Designing an antibody Fv against an MmyB-like regulator domain

The target is the MmyB-like transcription regulator ligand binding domain-containing protein from Streptomyces.

Target sequence (residues unprefixed): MAHQIAGRSPRQVLDELLALEISGWPGRWSAMPEGEEDLKQWYGGLGWEPLWHHNHRQYVRTAPGGLFHFVRHGRTRQPITSISSTIWALRGETLDENPRLRDLALERSQAYAEAVTAELGAPSWQGALNSGDFPVVPRNASRGGAERPRRLALWHLDGPGSPSIELTVLLGMGSEEQPRLASTRIELHAHHAGDHR

Starting Fv (heavy chain H: and light chain L:, each numbered sequentially): VH: QVQLQQSGAELVRPGASVTLSCKASGYSLSKFFIHWVKQTPVHGLEWIGTIAPFLYDTAYNQKFKGKAILTAGKSSSTAYMELRSLTSEDSAVYYCTGMNGDSSYWGQGTLVTVSA VL: DVVMTQTPLSLPVSLGDQASISCRSSQSLDYEDYDAELHWYLQKPGQSPNLLIYKESKRASGVPDRFSGSGSGTDFTLKISRVEAEDLGVYFCSQSSEYTLTFGGGTKLEIK

Predicted structure:
Amino acid sequence: MAHQIAGRSPRQVLDELLALEISGWPGRWSAMPEGEEDLKQWYGGLGWEPLWHHNHRQYVRTAPGGLFHFVRHGRTRQPITSISSTIWALRGETLDENPRLRDLALERSQAYAEAVTAELGAPSWQGALNSGDFPVVPRNASRGGAERPRRLALWHLDGPGSPSIELTVLLGMGSEEQPRLASTRIELHAHHAGDHR
Amino acid sequence: QVQLQQSGAELVRPGASVTLSCKASGYSLSKFFIHWVKQTPVHGLEWIGTIAPFLYDTAYNQKFKGKAILTAGKSSSTAYMELRSLTSEDSAVYYCTGMNGDSSYWGQGTLVTVSA
Amino acid sequence: DVVMTQTPLSLPVSLGDQASISCRSSQSLDYEDYDAELHWYLQKPGQSPNLLIYKESKRASGVPDRFSGSGSGTDFTLKISRVEAEDLGVYFCSQSSEYTLTFGGGTKLEIK
């Protein structure tokens, strides 16, 4: 049986993301260092605690205790312009249940898009939230081997320097040629205002 | 610097269960992905499963599902692995381990011997 | 699951020799511009494995520059330019992904 991992409501995550006031951070998140001591200094005394690095994600616990992560890049050393939190995750136990788990992910994506809309108003952009357009398992792995998150909705908040809020899904089911047990995530992201996404 | 300290060697009978522990010093295990690994001469290093207490997540190698149960306390510096329904094939050295960026941490290993 | 196949299983050497160990994955480990989570360990007798190379080619702290890692996709190599007595032991490659961690079968580097 599939194992669901959910902890915080969309409201709680949104409140935490907005409280971070990321518009004031643009120079702080340039090239993120790899070592734990350098990470503590990179946070500039915010009292944040670095957690483990896993699958290109640097997890962090913020001073209020919220769990967030940054996506790291290796070779290109791109600056960090966003911070993210997983609001719902699903891990499958058999390959045969992947179609059913995709349908469950669609249902949850619809529910979370509605919950965020209740807090922020209508999204500036909303995409694949119906069965025909929702992410499918690709026939083969892309070059580079990994599935990518799909944007479900985007909210541009009003006011100078206000962040953008993005809802995404990653099915994490591999490809038809190389299927995997589902590792599905629905995430909320806050993007720095200078990011023209 | 993280140091992982594992519980001592176990001599157990077939059919019994045993619980191994892995304690971090200088760092809370609630901040880690902790892997458990079995080592035998025949199979080398085999991944058993991973626990990530800060994500409330546990994953198992399908081969060890039902054999191993991974737990950790939310405020504890200790991770646990229970091995159930022991047979002679479970005799091995068991490690807890983790990797964080450029750093890798391994416990000293726990020898489990299953003997009639 | 990703399967890691390591060759050779045994590598007898004389001190000062070059050594080369191969590790092959059943799936590509390439991931855009990210380094693959492909790592190399040395396990000396009676010890836990110790990290030598992380993310394909990066040397861990304190590891001499005679150790080098290379490769991409499915094929990875660890090289030791001049074997010293402290280098003897069993070498393992490993890869990690979100929900799997797998190891090669090991290569015993030993004196002829």
């Amino acid at each position: 049986m599939a194992h669901q991992i959910a902890g915080r409501s969309p409201r709680q995550v949104l409140d935490e993301l907005l409280a971070l006031e990321i518009s004031g951070w643009p120079g702080r998140w340039s090239a993120m260092p790899e070592g734990e001591e350098d990470l503590k200094q990179w946070y500039g005394g915010l009292g944040w605690e670095p957690l483990w690095h896993h699958n290109h994600r640097q997890y962090v616990r913020t001073a209020p205790g919220g769990l967030f992560h940054f996506v790291r890049h290796g070779r290109t050393r791109q600056p960090i312009t966003s911070i993210s939190s997983t609001i719902w995750a699903l891990r499958g136990e058999t390959l045969d249940e992947n179609p059913r788990l995709r349908d469950l992910a669609l249902e949850r994506s619809q529910a979370y898009a509605e919950a965020v809309t209740a807090e922020l108003g209508a999204p500036s952009w909303q995409g694949a939230l119906n069965s025909g357009d929702f992410p499918v398992v690709p026939r083969n792995a892309s070059r580079g081997g990994a599935e990518r998150p799909r944007r479900l909705a985007l909210w541009h908040l009003d006011g100078p320097g206000s962040p953008s809020i993005e809802l995404t899904v990653l099915l994490g089911m591999g490809s038809e040629e190389q299927p995997r047990l589902a590792s599905t995530r629905i995430e909320l992201h806050a993007h720095h205002a200078g990011d023209h996404r | 610097q993280v140091q992982l300290q594992q519980s001592g060697a176990e001599l157990v009978r077939p059919g019994a269960s045993v619980t191994l522990s892995c304690k971090a010093s200088g760092y809370s295990l609630s901040k880690f992905f902790i892997h458990w690994v079995k080592q035998t001469p025949v199979h080398g290093l085999e991944w058993i499963g991973t626990i990530a207490p800060f994500l409330y997540d546990t994953a198992y190698n399908q081969k060890f599902k039902g054999k191993a149960i991974l737990t950790a306390g939310k405020s504890s510096s200790t991770a646990y692995m229970e091995l159930r329904s022991l047979t002679s094939e479970d005799s091995a050295v068991y490690y807890c381990t983790g990797m964080n960026g450029d750093s890798s941490y391994w416990g000293q290993g726990t020898l489990v011997t299953v003997s009639a | 699951d990703v399967v890691m196949t390591q060759t050779p299983l045994s590598l007898p050497v004389s001190l000062g020799d070059q050594a080369s160990i191969s590790c092959r994955s059943s799936q590509s480990l390439d991931y855009e511009d990210y380094d693959a989570e492909l790592h190399w360990y040395l396990q000396k007798p009676g010890q836990s494995p110790n990290l030598l190379i992380y993310k394909e080619s990066k040397r861990a702290s304190g590891v001499p520059d005679r150790f080098s890692g290379s490769g991409s996709g499915t094929d990875f190599t660890l090289k030791i330019s001049r074997v010293e007595a402290e280098d003897l032991g069993v070498y393992f490659c490993s890869q990690s992904s979100e929900y799997t961690l797998t190891f090669g079968g090991g290569t015993k580097l030993e004196i002829k």

All structures and binding effects here are computed predictions, not experimental measurements.

1. H:F54W in CDR-H2, together with L:E32P in CDR-L1, is predicted to be deleterious relative to the starting design, our initial baseline. The larger ring at H:54 keeps Tyr59 and Leu67 but trades Leu51 for Trp52. Proline at L:32 gives up the glutamate's salt bridge to Arg148 and restricts the backbone. Either edit could be responsible, and neither is kept.

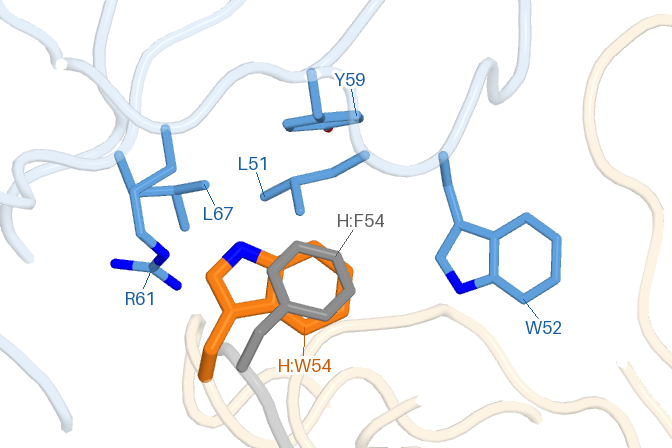
H:F54W beside Leu51, Trp52, Tyr59 and Leu67, with the old side chain gray, the new one orange and target residues blue. In every panel, a dashed line is a polar contact in that particular model; the discussion ignores those that don't recur across predictions.

2. For H:K31G in CDR-H1, the prediction is neutral. The lysine lies against Leu51, pairs with Glu49 and makes a backbone hydrogen bond to Trp52, whereas glycine only grazes Leu51 and Trp52. The contacts do not explain why this loss is tolerated. The baseline stands.

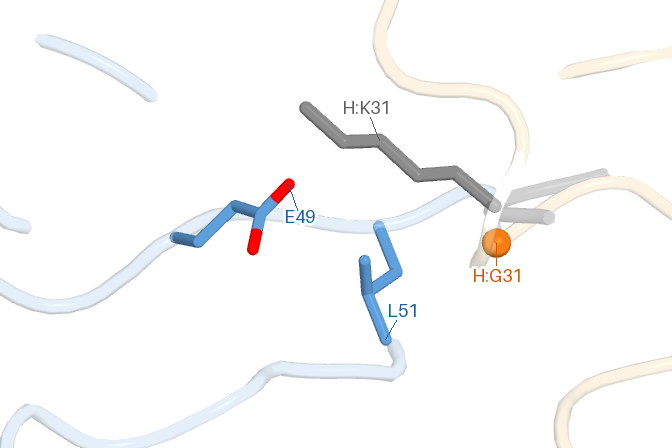
H:K31G near Glu49 and Leu51.

3. L:E56D in CDR-L2 is also predicted to be neutral and is not adopted. The shorter acid loses the salt bridge to Arg75. That arginine has another partner in L:Asp35, which may make this bridge dispensable.

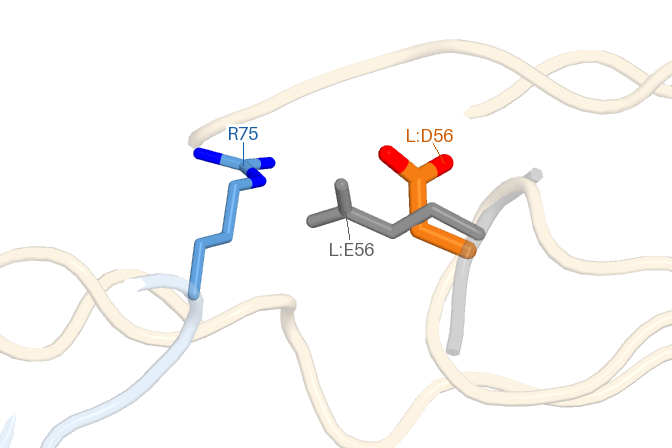
L:E56D near Arg75.

4. Combining H:F33W in CDR-H1 with L:D30E in CDR-L1 gives a neutral prediction. Tryptophan retains the phenylalanine's contacts with His54 and Tyr59 but loses Trp52, while the longer acid leaves Gly144 to pair with Arg75. Gains and losses may cancel, and the baseline is unchanged.

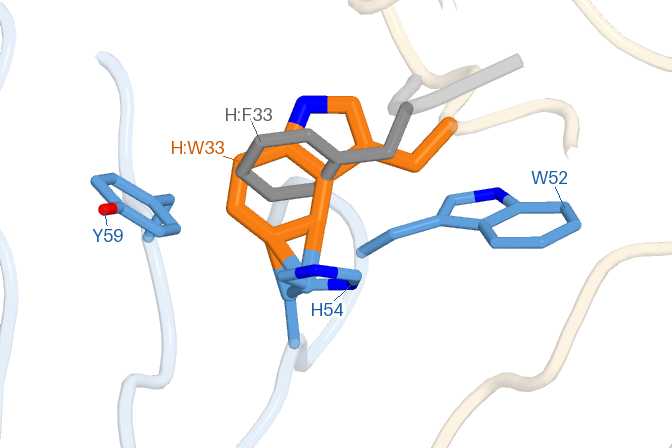
H:F33W with Trp52, His54 and Tyr59.

5. H:F32R in CDR-H1 is predicted to be deleterious, so the phenylalanine stays. Both side chains rest against Trp52, but a flexible, charged arginine is plausibly a poorer partner for the indole ring. Elsewhere, new hydrogen bonds form to His3 and Arg72, while H:Phe33 loses Tyr59 and L:Glu32 loses its bridge to Arg148.

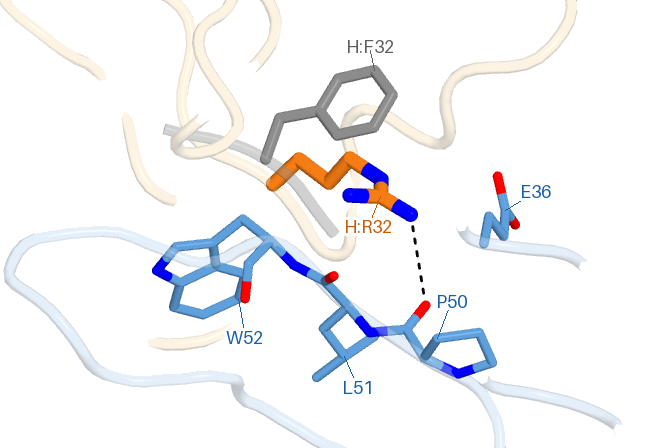
H:F32R with Glu36, Pro50, Leu51 and Trp52.

6. With L:Y31F in CDR-L1, the predicted effect is neutral. Removing the hydroxyl preserves contact with Ala146 but not with His56, suggesting that neither the hydroxyl nor the His56 contact matters much. The edit is not carried forward.

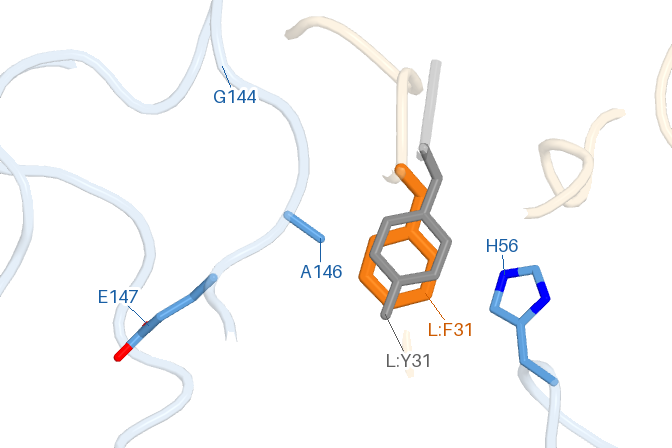
L:Y31F near His56, Gly144, Ala146 and Glu147.

7. A deleterious effect is predicted for H:D57Q in CDR-H2. Glutamine still touches Ile5 but, being uncharged, cannot keep the aspartate's salt bridge to Arg91. That is the likeliest cause, although CDR-L1 also loses backbone hydrogen bonds to Arg75. The aspartate is retained.

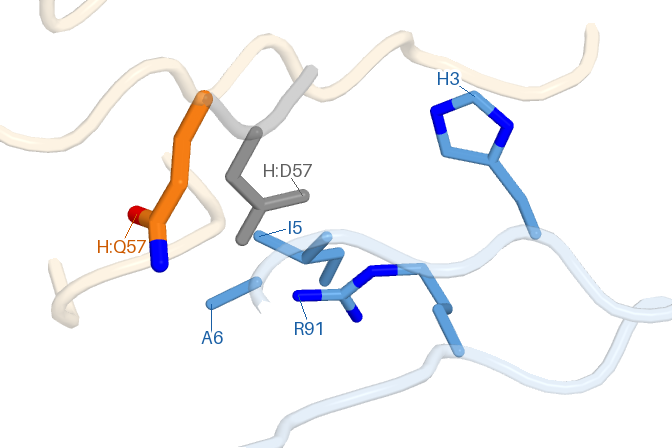
H:D57Q with His3, Ile5, Ala6 and Arg91.

8. The CDR-L1 pair L:Y34W and L:D35Y is predicted to be beneficial. L:Tyr34 contacts His56, Arg72 and His73 and makes a backbone hydrogen bond to Arg75; tryptophan instead covers His56, Val71 and Gly74. At L:35, a salt bridge to Arg75 gives way to a tyrosine lying against that arginine. Broad aromatic surfaces may suit this target loop, though we cannot divide the credit. Both edits enter the baseline.

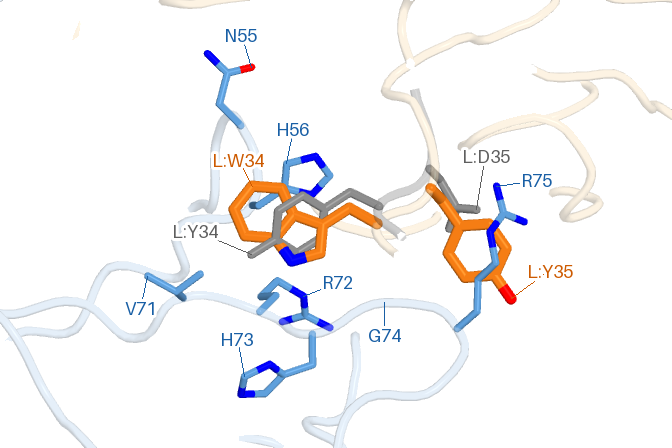
L:Y34W and L:D35Y beside Asn55, His56 and the stretch from Val71 to Arg75.

9. H:F33G in CDR-H1 is predicted to be beneficial and joins the baseline. The phenylalanine contacts Trp52, His53, His54 and Tyr59, while glycine scarcely reaches Trp52. However, H:His35 and H:Ala52 now meet Trp52, and H:Phe32 gains Leu51. Removing the ring probably makes room for Trp52 to settle against the heavy chain, so a residue with many contacts can still be in the way.

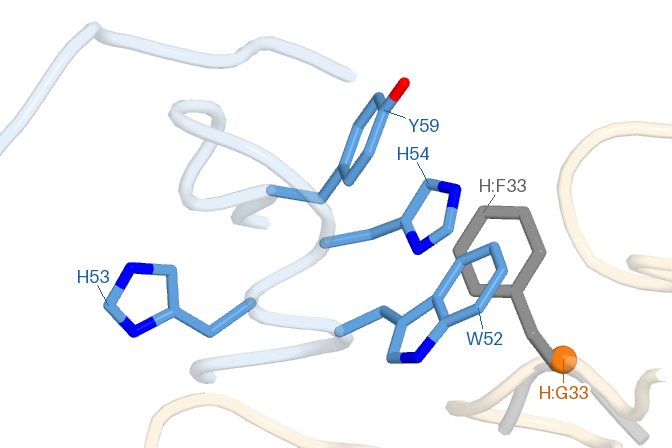
H:F33G with Trp52, His53, His54 and Tyr59.

10. H:G33L with the reversion L:W34Y is predicted to be strongly deleterious, and both are discarded. Leucine touches Trp52 and His54, but H:His35 loses Trp52, H:Phe32 loses Leu51, and the backbone bond from H:Lys31 to Trp52 breaks. The restored tyrosine keeps His56 and Val71 and adds His73 and Gly74. Crowding at H:33 is a plausible cause, but the reversion may contribute.

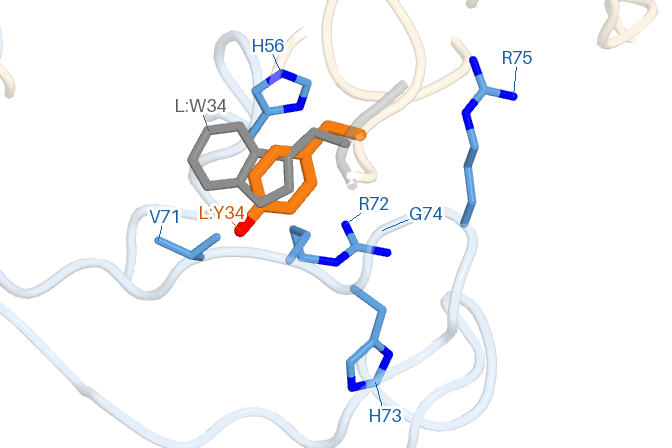
L:W34Y beside His56 and the stretch from Val71 to Arg75.

11. For H:G33P plus L:E32K, the prediction is deleterious. Proline contacts Trp52, while H:His35 and H:Ala52 lose it, again suggesting obstruction. Neither glutamate nor lysine at L:32 holds a stable target contact here, though a positive charge near Arg148 could be unfavorable. The causes cannot be separated, and the baseline remains.

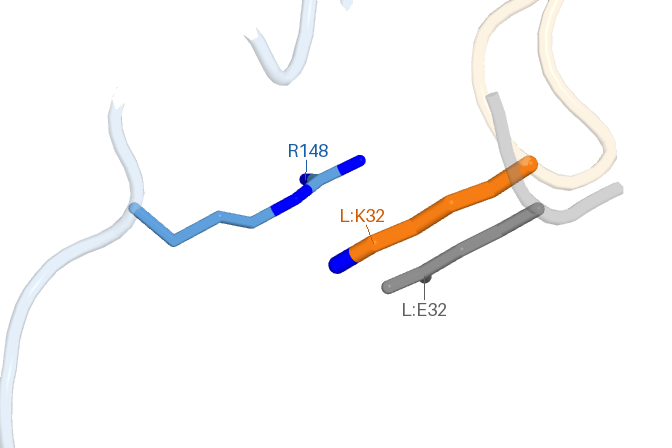
L:E32K near Arg148.

12. H:G101L in CDR-H3 is predicted to be neutral. Glycine's backbone hydrogen bond with His53 is replaced by leucine contacts with Gly35, Glu36 and His53. Nonpolar contact on this fairly polar patch may only repay the lost bond. The glycine stays.

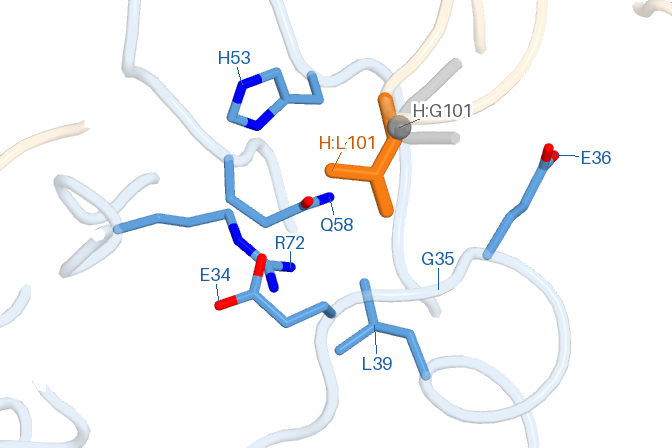
H:G101L near Glu34, Gly35, Glu36 and His53.

13. Tested alone, H:F54W gives a neutral prediction and is not kept. Both rings contact Leu51, Trp52, Tyr59 and Leu67, so the extra bulk seems to add little. This casts suspicion on L:E32P in mutant 1, although the baseline has changed since then.

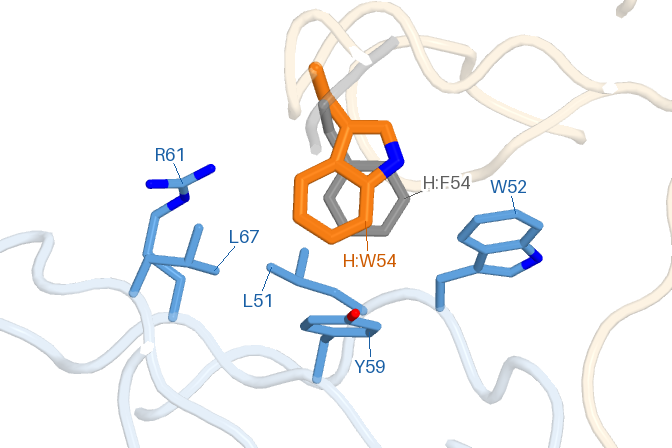
H:F54W with Leu51, Trp52, Tyr59, Arg61 and Leu67.

14. Together, H:G33T and H:F54Y are predicted to be strongly deleterious. Threonine touches Trp52, but H:His35 and H:Ala52 lose that residue and H:Phe32 loses Leu51. Tyrosine at H:54 keeps Leu51, Trp52 and Tyr59 but loses Leu67, perhaps because its hydroxyl suits that nonpolar spot poorly. The pattern at H:33 echoes mutants 10 and 11, though it too comes with a second edit. Neither edit is adopted.

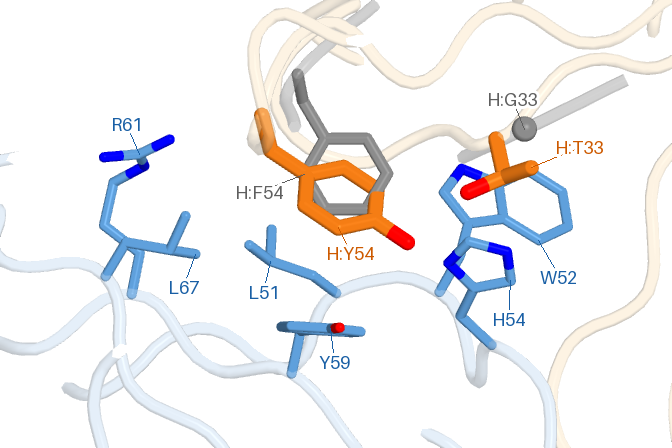
H:G33T and H:F54Y with Leu51, Trp52, His54, Tyr59 and Leu67.

15. L:Y31D in CDR-L1 is predicted to be beneficial and becomes part of the baseline. The tyrosine, which by now rests against Arg148, gives way to an aspartate whose backbone hydrogen-bonds to Arg75. Neighboring L:Asp30 gains a salt bridge to Arg75, while L:Asp33 loses its bond to Thr76. A small acid may let the loop reposition on this arginine-rich surface in a way that phenylalanine in mutant 6 did not.

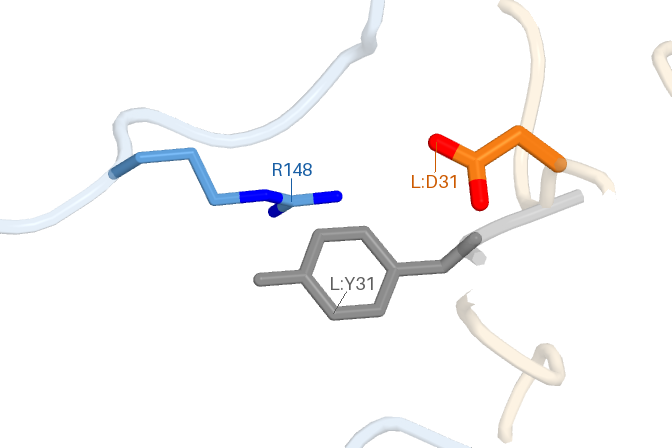
L:Y31D near Arg148.

16. The predicted effect of L:Q27W in CDR-L1 is neutral, so the baseline holds. Glutamine just brushes Ala141 and Gln178, whereas tryptophan spreads over Ala141, Gly145, Gln178 and Arg180 and hydrogen-bonds to Gln178. The contacts leave the lack of gain unexplained, though these target loops may be too mobile to reward them.

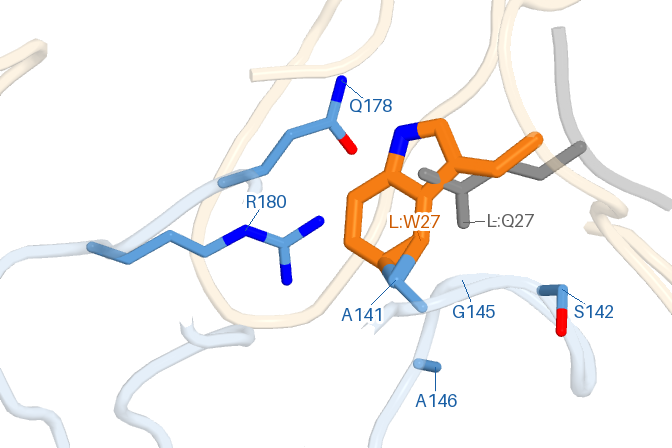
L:Q27W with Ala141, Gly145, Gln178 and Arg180.

The best design overall is mutant 15, carrying H:F33G, L:Y31D, L:Y34W and L:D35Y. It is predicted to be a large improvement on the start, and its interface is modelled with confidence.

Final Fv: VH: QVQLQQSGAELVRPGASVTLSCKASGYSLSKFGIHWVKQTPVHGLEWIGTIAPFLYDTAYNQKFKGKAILTAGKSSSTAYMELRSLTSEDSAVYYCTGMNGDSSYWGQGTLVTVSA VL: DVVMTQTPLSLPVSLGDQASISCRSSQSLDDEDWYAELHWYLQKPGQSPNLLIYKESKRASGVPDRFSGSGSGTDFTLKISRVEAEDLGVYFCSQSSEYTLTFGGGTKLEIK

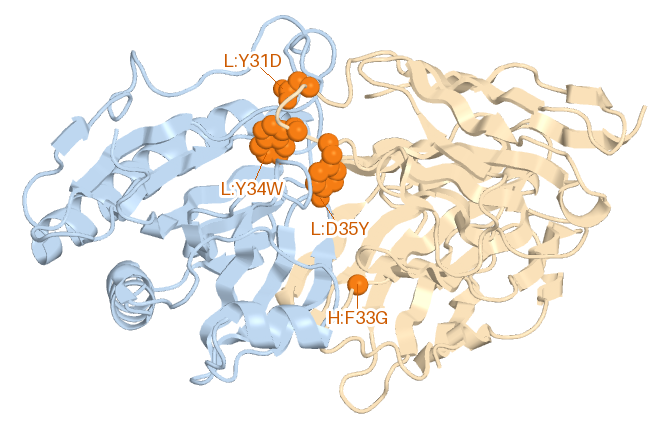
The final complex, with the target pale blue, the binder pale orange and side chains that differ from the start as orange spheres.

The predictions favor a heavy chain that leaves room for the target's Trp52. Glycine at H:33 appears to provide it, with H:Phe32, H:His35, H:Ala52 and H:Asn100 around the indole. An aromatic ring at H:54, phenylalanine or tryptophan, covers Leu51 and Tyr59, and the acid H:Asp57 pairs with Arg91. On the light chain, they favor the aromatic pair L:Trp34 and L:Tyr35 against His56 and the loop around His73, with a small acid at L:31 near Arg75.

The predictions argue against arginine at H:32 and against losing the charge at H:57. Refilling H:33 with leucine, proline or threonine also looks unfavorable, as do proline or lysine at L:32 and tyrosine at H:54, although these were tried only in pairs. Larger side chains at L:27 and H:101 bring no predicted gain, and the salt bridges from H:Lys31 and L:Glu56 appear dispensable in the starting design.